A nanobody against a TIGR03757 family protein

The surface covered by this nanobody was largely helical, with aromatic and aliphatic side chains set among glutamates and glutamines. It belongs to a TIGR03757 family integrating conjugative element protein from Enterobacterales.

Target sequence: MKKPGLLLLMGWMVSLSTGAKTVIYTDRQHPPVNLASGSQVVWLDAPEQFQQQYFAQLSADPRQAMKQAQTRLQSPQWREQEQQIINAWQHVIRGRALGVQKYPAVVFDDRDVVYGTADMAKATALREQHQP

Starting nanobody: EVQLQESGGGLVQAGGSLRLSCAASGSGSIIITPGWYRQAPGKQREVVAVIGYSGGALYVDSVKGRFTISRDNAKNTVYLQMNSLKPEDTAVYYCNVYDFLPSFPPEWGKGTLVTVSS

The two are predicted to dock like this:
């Protein structure tokens, strides 16, 4: 397993928002720990997980599985499920727009990124070591 | 089992347009949430747009208003209409799909080269 590199990206963003913002970008293989109250977790594998859950337990016969999947795609429940998948993608795309290139990553205030850990306490300590 | 074929790239002047196509084939393939990706020389591959089965679309900020992703479910085909092209859009463009079959995601295809000259 490759060890993710520690990379700190510093930037300036003029923000009119009213609070500190911390977002952890990770997947199920790197569960977050030591979460501070109010921290947000973005699960990079959420689009895949939502889709796999909705299409779970299809027939082992490929023709029947395809008909079952088509029926689920036409159901009213699909509309809500598709919205959840699209919303999860929106969070993934937002992380890339902020310049998140590797995971796990902790993003502070939409500008400072600490890579290589999903441990918020460790990420906070690393950020503090590199602030001027 | 899903096989992808990207096409429609070429050389175009800045401000021009191209339409990319991604045909998916293979036993039991239903394209659920496909996307277009691009890789510029010396850069990492990045997502450009994704589209849901019912047509809901998302775009990265750098292409919003200029690019439109669409799909034809009857043909198992995904399109990317690229308007107002800029030199920074120069890249190899790839489609990728997510379907209900166990191969997720499929292997990347060869892509289609888009070159935008100033």
């Amino acid at each position: 397993m490759k060890k993710p590199g520690l990379l700190l990206l510093m930037g300036w963003m003029v923000s009119l928002s009213t609070g500190a913002k911390t977002v952890i970008y990770t997947d199920r293989q790197h569960p977050p720990v030591n979460l501070a109250s109010g921290s947000q977790v973005v699960w990079l594998d959420a689009p895949e997980q939502f889709q796999q859950q909705y299409f779970a337990q299809l027939s082992a016969d490929p023709r029947q599985a395809m008909k079952q999947a088509q029926t689920r795609l036409q159901s009213p429940q699909w509309r809500e499920q598709e919205q959840q998948i699209i919303n999860a993608w929106q969070h993934v795309i937002r992380g890339r727009a902020l310049g998140v290139q590797k995971y796990p990553a902790v993003v502070f205030d939409d500008r400072d990124v600490v890579y290589g850990t999903a441990d918020m306490a460790k990420a906070t300590a690393l950020r503090e070591q590199h602030q001027p | 089992e899903v096989q992808l074929q990207e096409s429609g790239g070429g050389l175009v002047q800045a401000g021009g347009s191209l339409r990319l196509s991604c045909a998916a084939s293979g036993s039991g393939s239903i394209i659920i949430t496909p996307g277009w990706y691009r890789q510029a020389p010396g850069k990492q591959r990045e997502v450009v747009a994704v589209i849901g089965y019912s047509g809901g679309a998302l775009y990265v900020d750098s292409v919003k208003g200029r690019f439109t992703i669409s799909r034809d479910n009857a043909k198992n085909t995904v399109y990317l209409q690229m308007n107002s092209l800029k030199p920074e859009d120069t890249a190899v463009y790839y489609c990728n799909v997510y379907d209900f079959l166990p191969s997720f995601p499929p292997e990347w295809g060869k892509g289609t080269l888009v070159t935008v000259s100033s």

Numbering is sequential along each chain. At the outset, CDR1 lay around target L73, CDR2 reached from there to target I93, and CDR3 spanned target E48 to A69. All structures and binding effects here are model predictions, and experiments might show otherwise. Each step made substitutions in the current lead, initially the starting nanobody.

Step 1. We begin with I32F/L58F/F100M/F104L. Binder I32 had touched target Q51, F55, L73 and W78, while binder L58 lay against target I86, W89, Q90 and I93. Binder F100 had contacted target F55, L58, A65, M66 and A69, and binder F104 met target E48. Computed binding fell sharply. No reliable pose emerged, perhaps because three well-packed side chains changed shape at once.

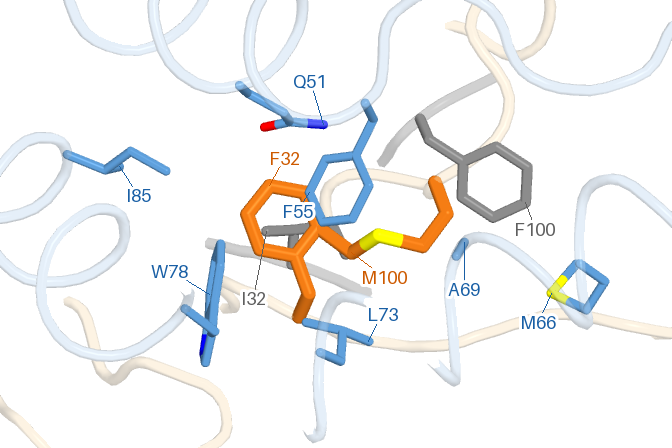
Binder F100M and I32F near target F55, M66, L73 and W78, with old side chains gray, new ones orange and target residues blue. Each close-up shows one of several predicted models, with close polar atoms joined by dashes; the text follows the consensus of the predictions, so the two can differ.

Step 2. Next came Y53R/F104I. Binder Y53 had rested on target L73 and W78, with a backbone hydrogen bond to target E82. The pair was predicted to be deleterious. Arginine preserved those contacts, but binder I104 let go of target E48, and binder Y98 lost its backbone hydrogen bond to target Q51. Neither substitution could be blamed individually.

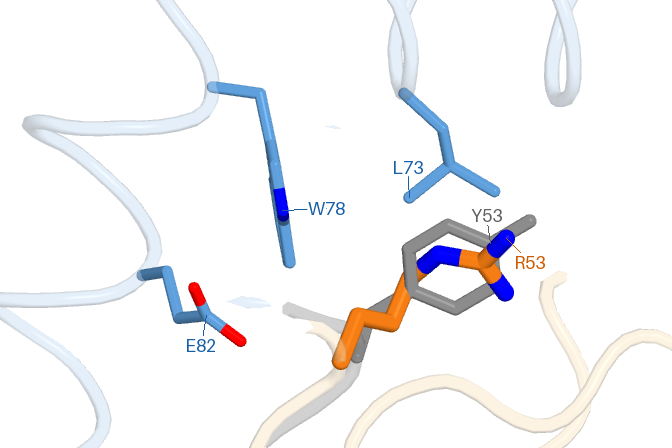
Binder Y53R with target L73, W78 and E82.

Step 3. Y53P/D99L replaced the same tyrosine, along with a CDR3 aspartate that grazed target Q51. The variant was far inferior by the score and could not be placed reliably. Proline restricts the backbone and lacks an amide hydrogen, so it may have disrupted the bond to target E82.

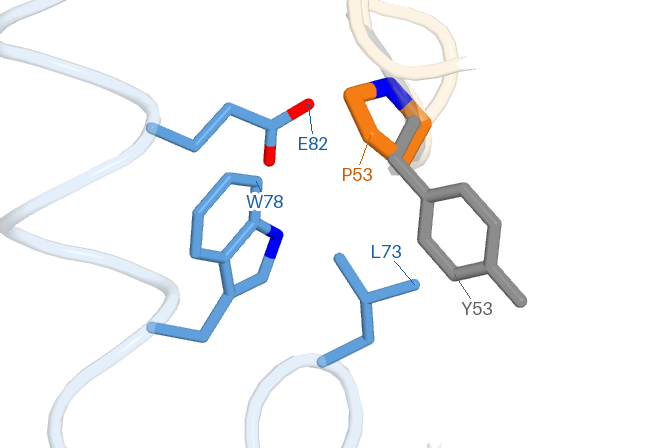
Binder Y53P with target L73, W78 and E82.

Step 4. G28I/G56K added side chains where glycines in CDR1 and CDR2 had only brushed target M66 and I86, respectively. Computed binding went up, and this became the current lead. Binder I28 now lay against target M66, and binder K56 against target I86. The added nonpolar contact probably outweighed the loss of binder Y98's backbone bond to target Q51.

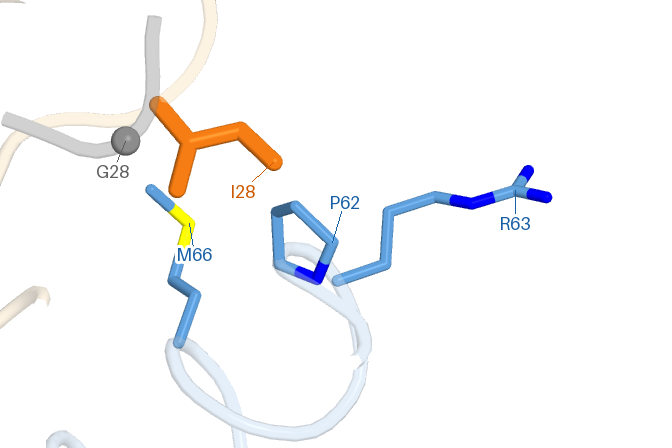
Binder G28I with target P62, R63 and M66.

Step 5. In G52E/Y59K, both original residues were marginal: binder G52 skimmed target E82 and I86, and binder Y59 skimmed target I93. The result was a poorer predicted binder. The new glutamate reached both neighbors, but brought its negative charge close to target E82, making repulsion a likely cause. The lysine remained peripheral.

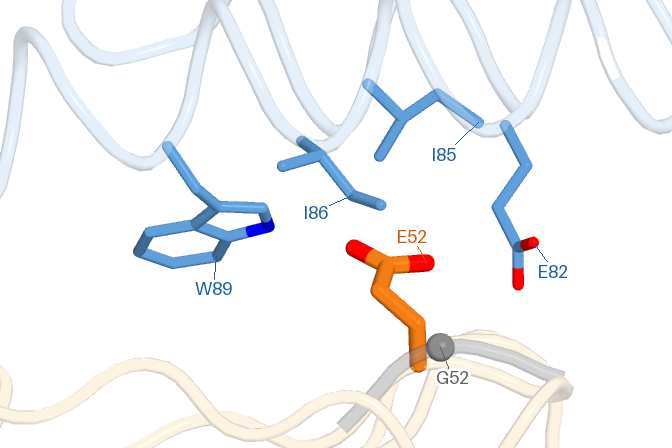
Binder G52E with target E82, I85, I86 and W89.

Step 6. I28V/Y53Q/L58N/Y98H altered all three loops, at binder residues that had touched target M66, L73, W89 and Q51, in that order. The set was predicted to be strongly deleterious. The model found no dependable arrangement, plausibly because smaller or more polar side chains covered the nonpolar surface less well.

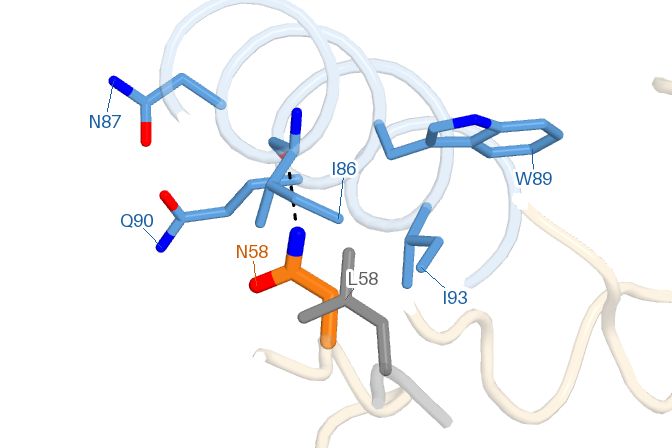
Binder L58N with target I86, W89, Q90 and I93.

Step 7. Consider T33F/F100T. Binder T33 had hydrogen-bonded to target Q51 and touched target I85, while binder F100 occupied the patch around target F55. Computed binding held about level, and the current lead stayed. The new ring contacted target E82, I85, I86 and W89, whereas binder T100 hardly reached its patch. A gain at one site may have offset a loss at the other.

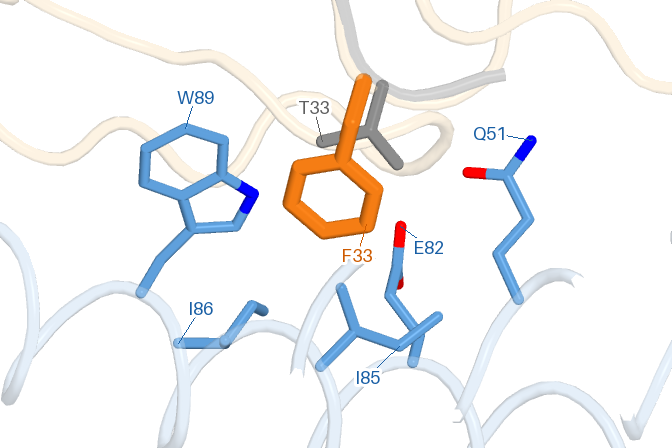
Binder T33F with target Q51, E82, I85, I86 and W89.

Step 8. S29F/F104I changed a CDR1 serine at the fringe of target M66 and a CDR3 phenylalanine that by now had no lasting target contact. This was a better predicted binder and became the current lead. Neither new side chain gained real contact, although binder D99 formed a backbone hydrogen bond to target Q51. Their own contacts did not explain the improvement.

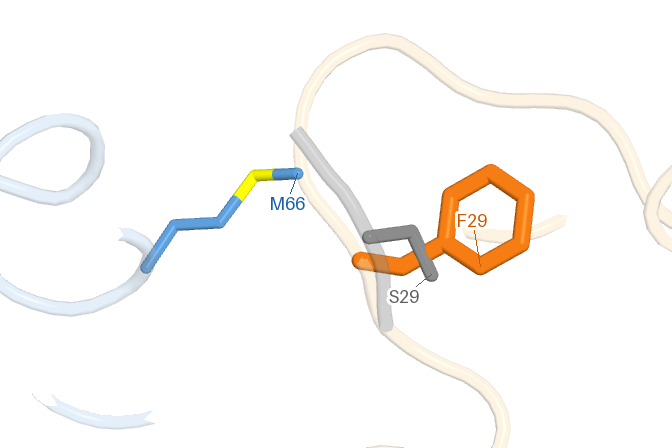
Binder S29F with target M66.

Step 9. Then came I28N/I32K/Y53I/S54G. Binder I28 had settled against target P62, R63 and M66, binder I32 and Y53 shared target L73 and W78, and binder S54 hydrogen-bonded to target E82 through backbone and side chain. Computed binding dropped steeply. There was no trustworthy pose; a charge among nonpolar residues and a missing serine hydroxyl were both plausible causes.

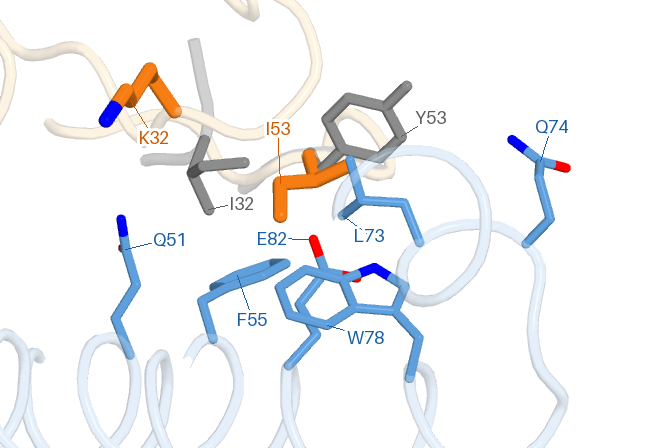
Binder Y53I and I32K, laid onto the earlier design's pose, with target F55, L73, W78 and E82.

Step 10. I30V/I32A shortened two CDR1 isoleucines. Binder I30 had touched target M66, A69, Q70 and L73, and binder I32 lay between target F55 and W78. The pair was inferior by the score. Valine retained only target L73, and alanine just grazed target Q51, suggesting that this surface needed longer side chains.

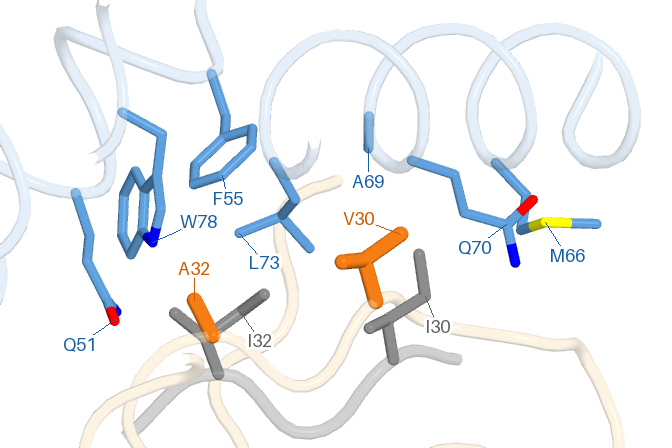
Binder I30V and I32A with target Q51, F55, M66, L73 and W78.

Step 11. T33M/V50S/Y53F/S54T involved binder T33, by now loosely engaged, binder V50 on target W89, and the two CDR2 residues bonded to target E82. The outcome was a much poorer predicted binder. The bonds to target E82 survived and binder M33 reached target I86, but binder S50 lost target W89, and binder D99 its bond to target Q51. Uncovering the tryptophan may have contributed.

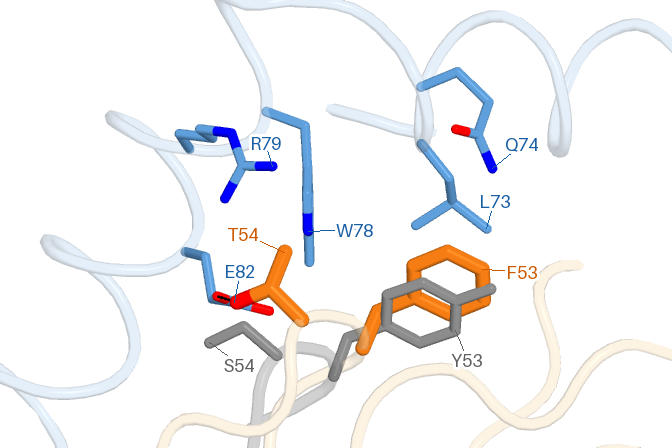
Binder Y53F and S54T with target L73, W78 and E82.

Step 12. Before K56L/L58V/Y98F/D99V, binder K56 and L58 both touched target I86, while binder Y98 and D99 hydrogen-bonded to target E48 and Q51, respectively. The set was predicted to be neutral and was not kept. Both bonds disappeared, and binder V58 lost target W89. New packing may have compensated, as binder L56 met target E82 and binder F98 spread across target E48, Q51 and Q52.

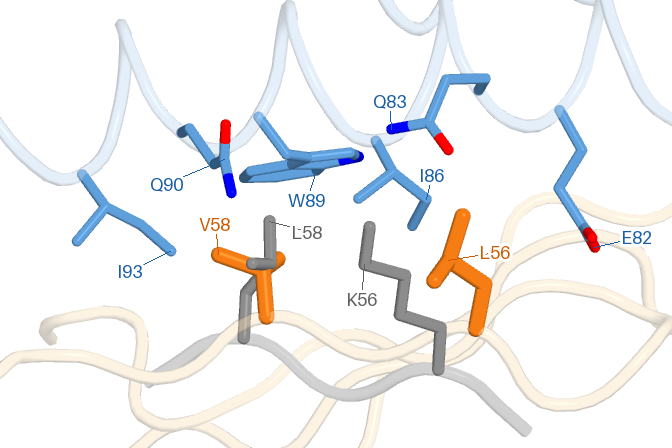
Binder L58V and K56L with target E82, I86, W89, Q90 and I93.

Step 13. I32R/Y53K placed positive charges at the two binder positions that shared target L73 and W78. Computed binding went far down, and no convincing complex formed. Since arginine at binder position 53 had preserved the contacts in step 2, burying a charge at position 32 was the likelier problem.

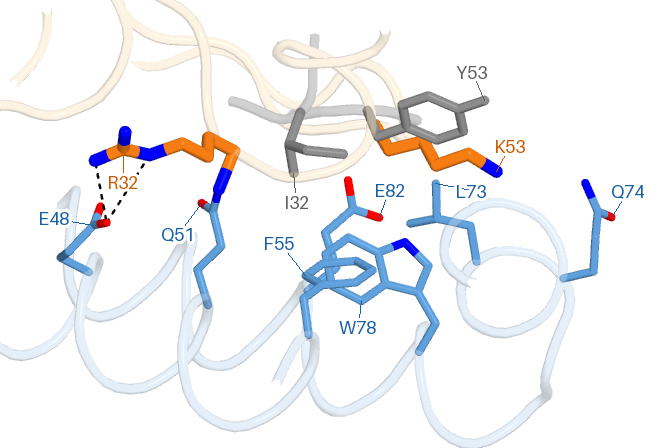
Binder Y53K and I32R with target F55, L73, W78 and E82.

Step 14. I28V/F29W/L58F/F100Y changed two CDR1 residues beside target M66, the CDR2 leucine on target W89 and the CDR3 ring on target F55. It proved far inferior by the score. Binder V28 lost its contacts and binder F58 lost target I86, while binder W29 gained target M66 and binder Y100 kept the original partners. The lost packing, or a hydroxyl in a nonpolar patch, could have been responsible.

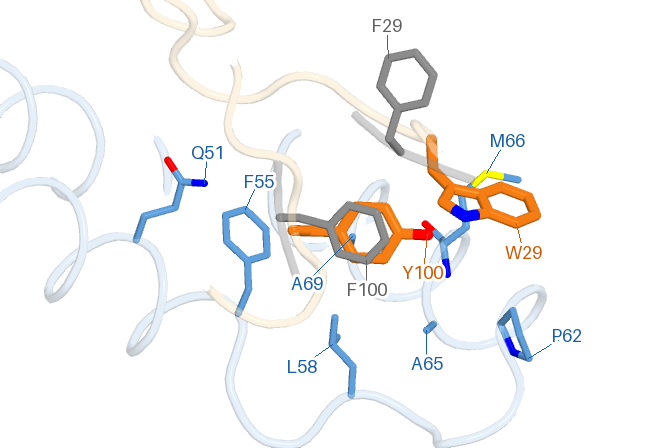
Binder F100Y and F29W with target F55, L58, A65, M66 and A69.

Step 15. G52D/Y53W/L58W/F100L replaced the binder's glycine near target E82 and its residues on target W78, W89 and F55. The prediction was strongly deleterious. With no credible pose the cause stayed uncertain, though an acid beside target E82 echoed step 5, and two tryptophans may have crowded CDR2.

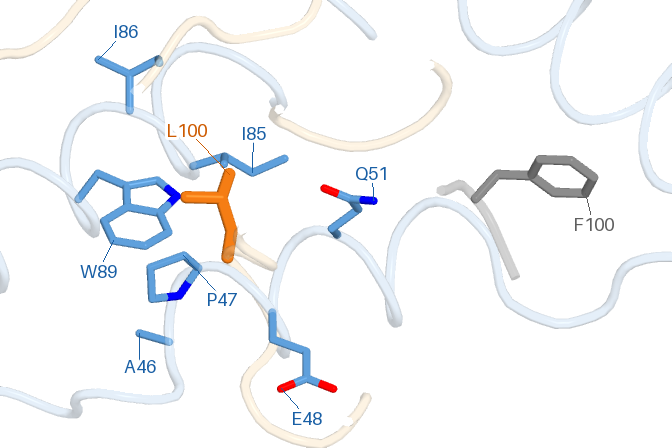
Binder F100L, laid onto the earlier design's pose, with target E48, Q51, I85 and W89.

Step 16. I28Y/I30M exchanged the CDR1 isoleucines flanking target M66. Computed binding was essentially unchanged, so the current lead remained. Binder Y28 kept target P62, R63 and M66, and binder M30 kept target M66, Q70 and L73, losing only A69. Both sites apparently tolerated other sizeable, mostly nonpolar side chains.

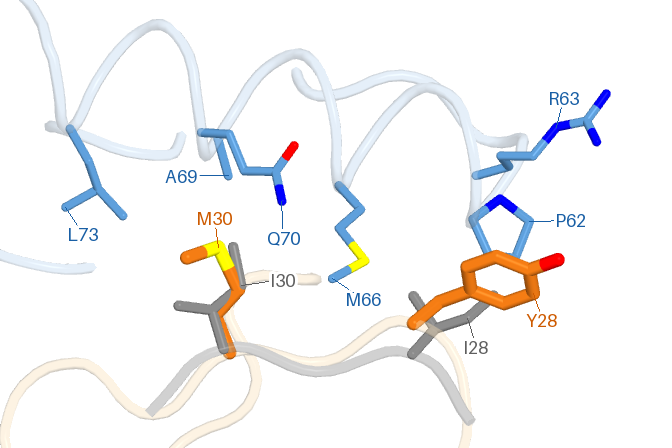
Binder I30M and I28Y with target P62, R63, M66, Q70 and L73.

Step 17. In P34A/G52F/Y53R/P106S, neither proline had held onto the target, binder G52 had skimmed target E82 and I86, and binder Y53 had covered target L73 and W78. The combination was predicted to be beneficial and became the current lead. Binder F52 packed against target E82, I85, I86 and W89, the same residues reached by the ring in step 7. Binder R53 lost target W78 but kept L73 and the backbone bond, while the proline replacements stayed clear of the target. Filling the space beside the glycine was the likeliest gain, though it was never tested alone.

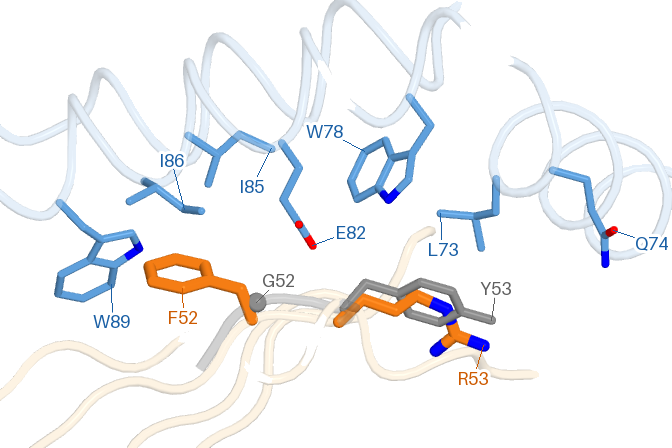
Binder Y53R and G52F with target L73, W78, E82, I85, I86 and W89.

Step 18. S54Y/L58M replaced the binder's serine bonded to target E82 and its leucine on target I86, W89, Q90 and I93. Computed binding went down. Methionine kept all four partners, but tyrosine traded both bonds to target E82 for packing on target W78 and a bond to the backbone of target L73. That trade probably accounted for the decline.

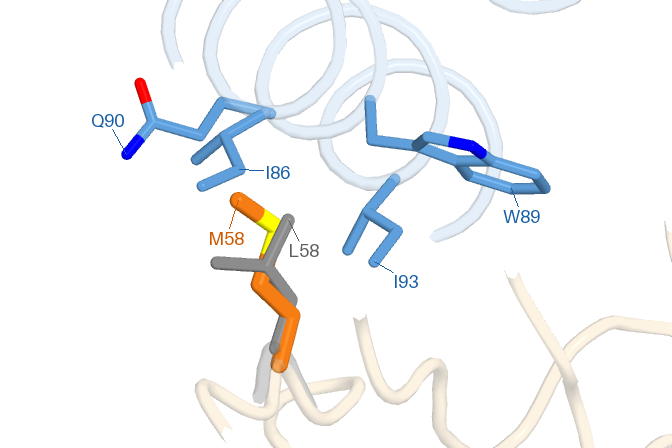
Binder L58M with target I86, W89, Q90 and I93.

The best design overall came from step 17. Carrying G28I/S29F/P34A/G52F/Y53R/G56K/F104I/P106S, it was a far better predicted binder than the start, with a confidently modelled interface.

Final nanobody: EVQLQESGGGLVQAGGSLRLSCAASGSIFIIITAGWYRQAPGKQREVVAVIFRSGKALYVDSVKGRFTISRDNAKNTVYLQMNSLKPEDTAVYYCNVYDFLPSIPSEWGKGTLVTVSS

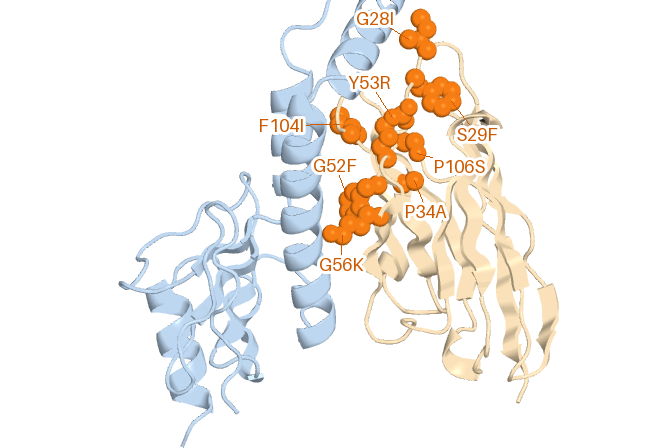
The final complex, with the target pale blue, the binder pale orange and side chains that differ from the start as orange spheres.

So what did this target want? The predictions favored broad nonpolar coverage: sizeable side chains at binder positions 28 and 30 around target M66, isoleucine at 32 between target F55 and W78, and phenylalanine at 100 over target F55 and A69. In CDR2, they favored binder V50, F52 and L58 around target W89, with binder S54 and the backbone of position 53 hydrogen-bonding to target E82. Binder Y98 and D99 added apparently replaceable bonds to target E48 and Q51.

Most substitutions came in groups that differed at several sites, so the warnings are inferences. The predictions argued against acids at binder position 52, charges at 32, shortening 30 and 32 together, and giving up the hydrogen bonds to target E82.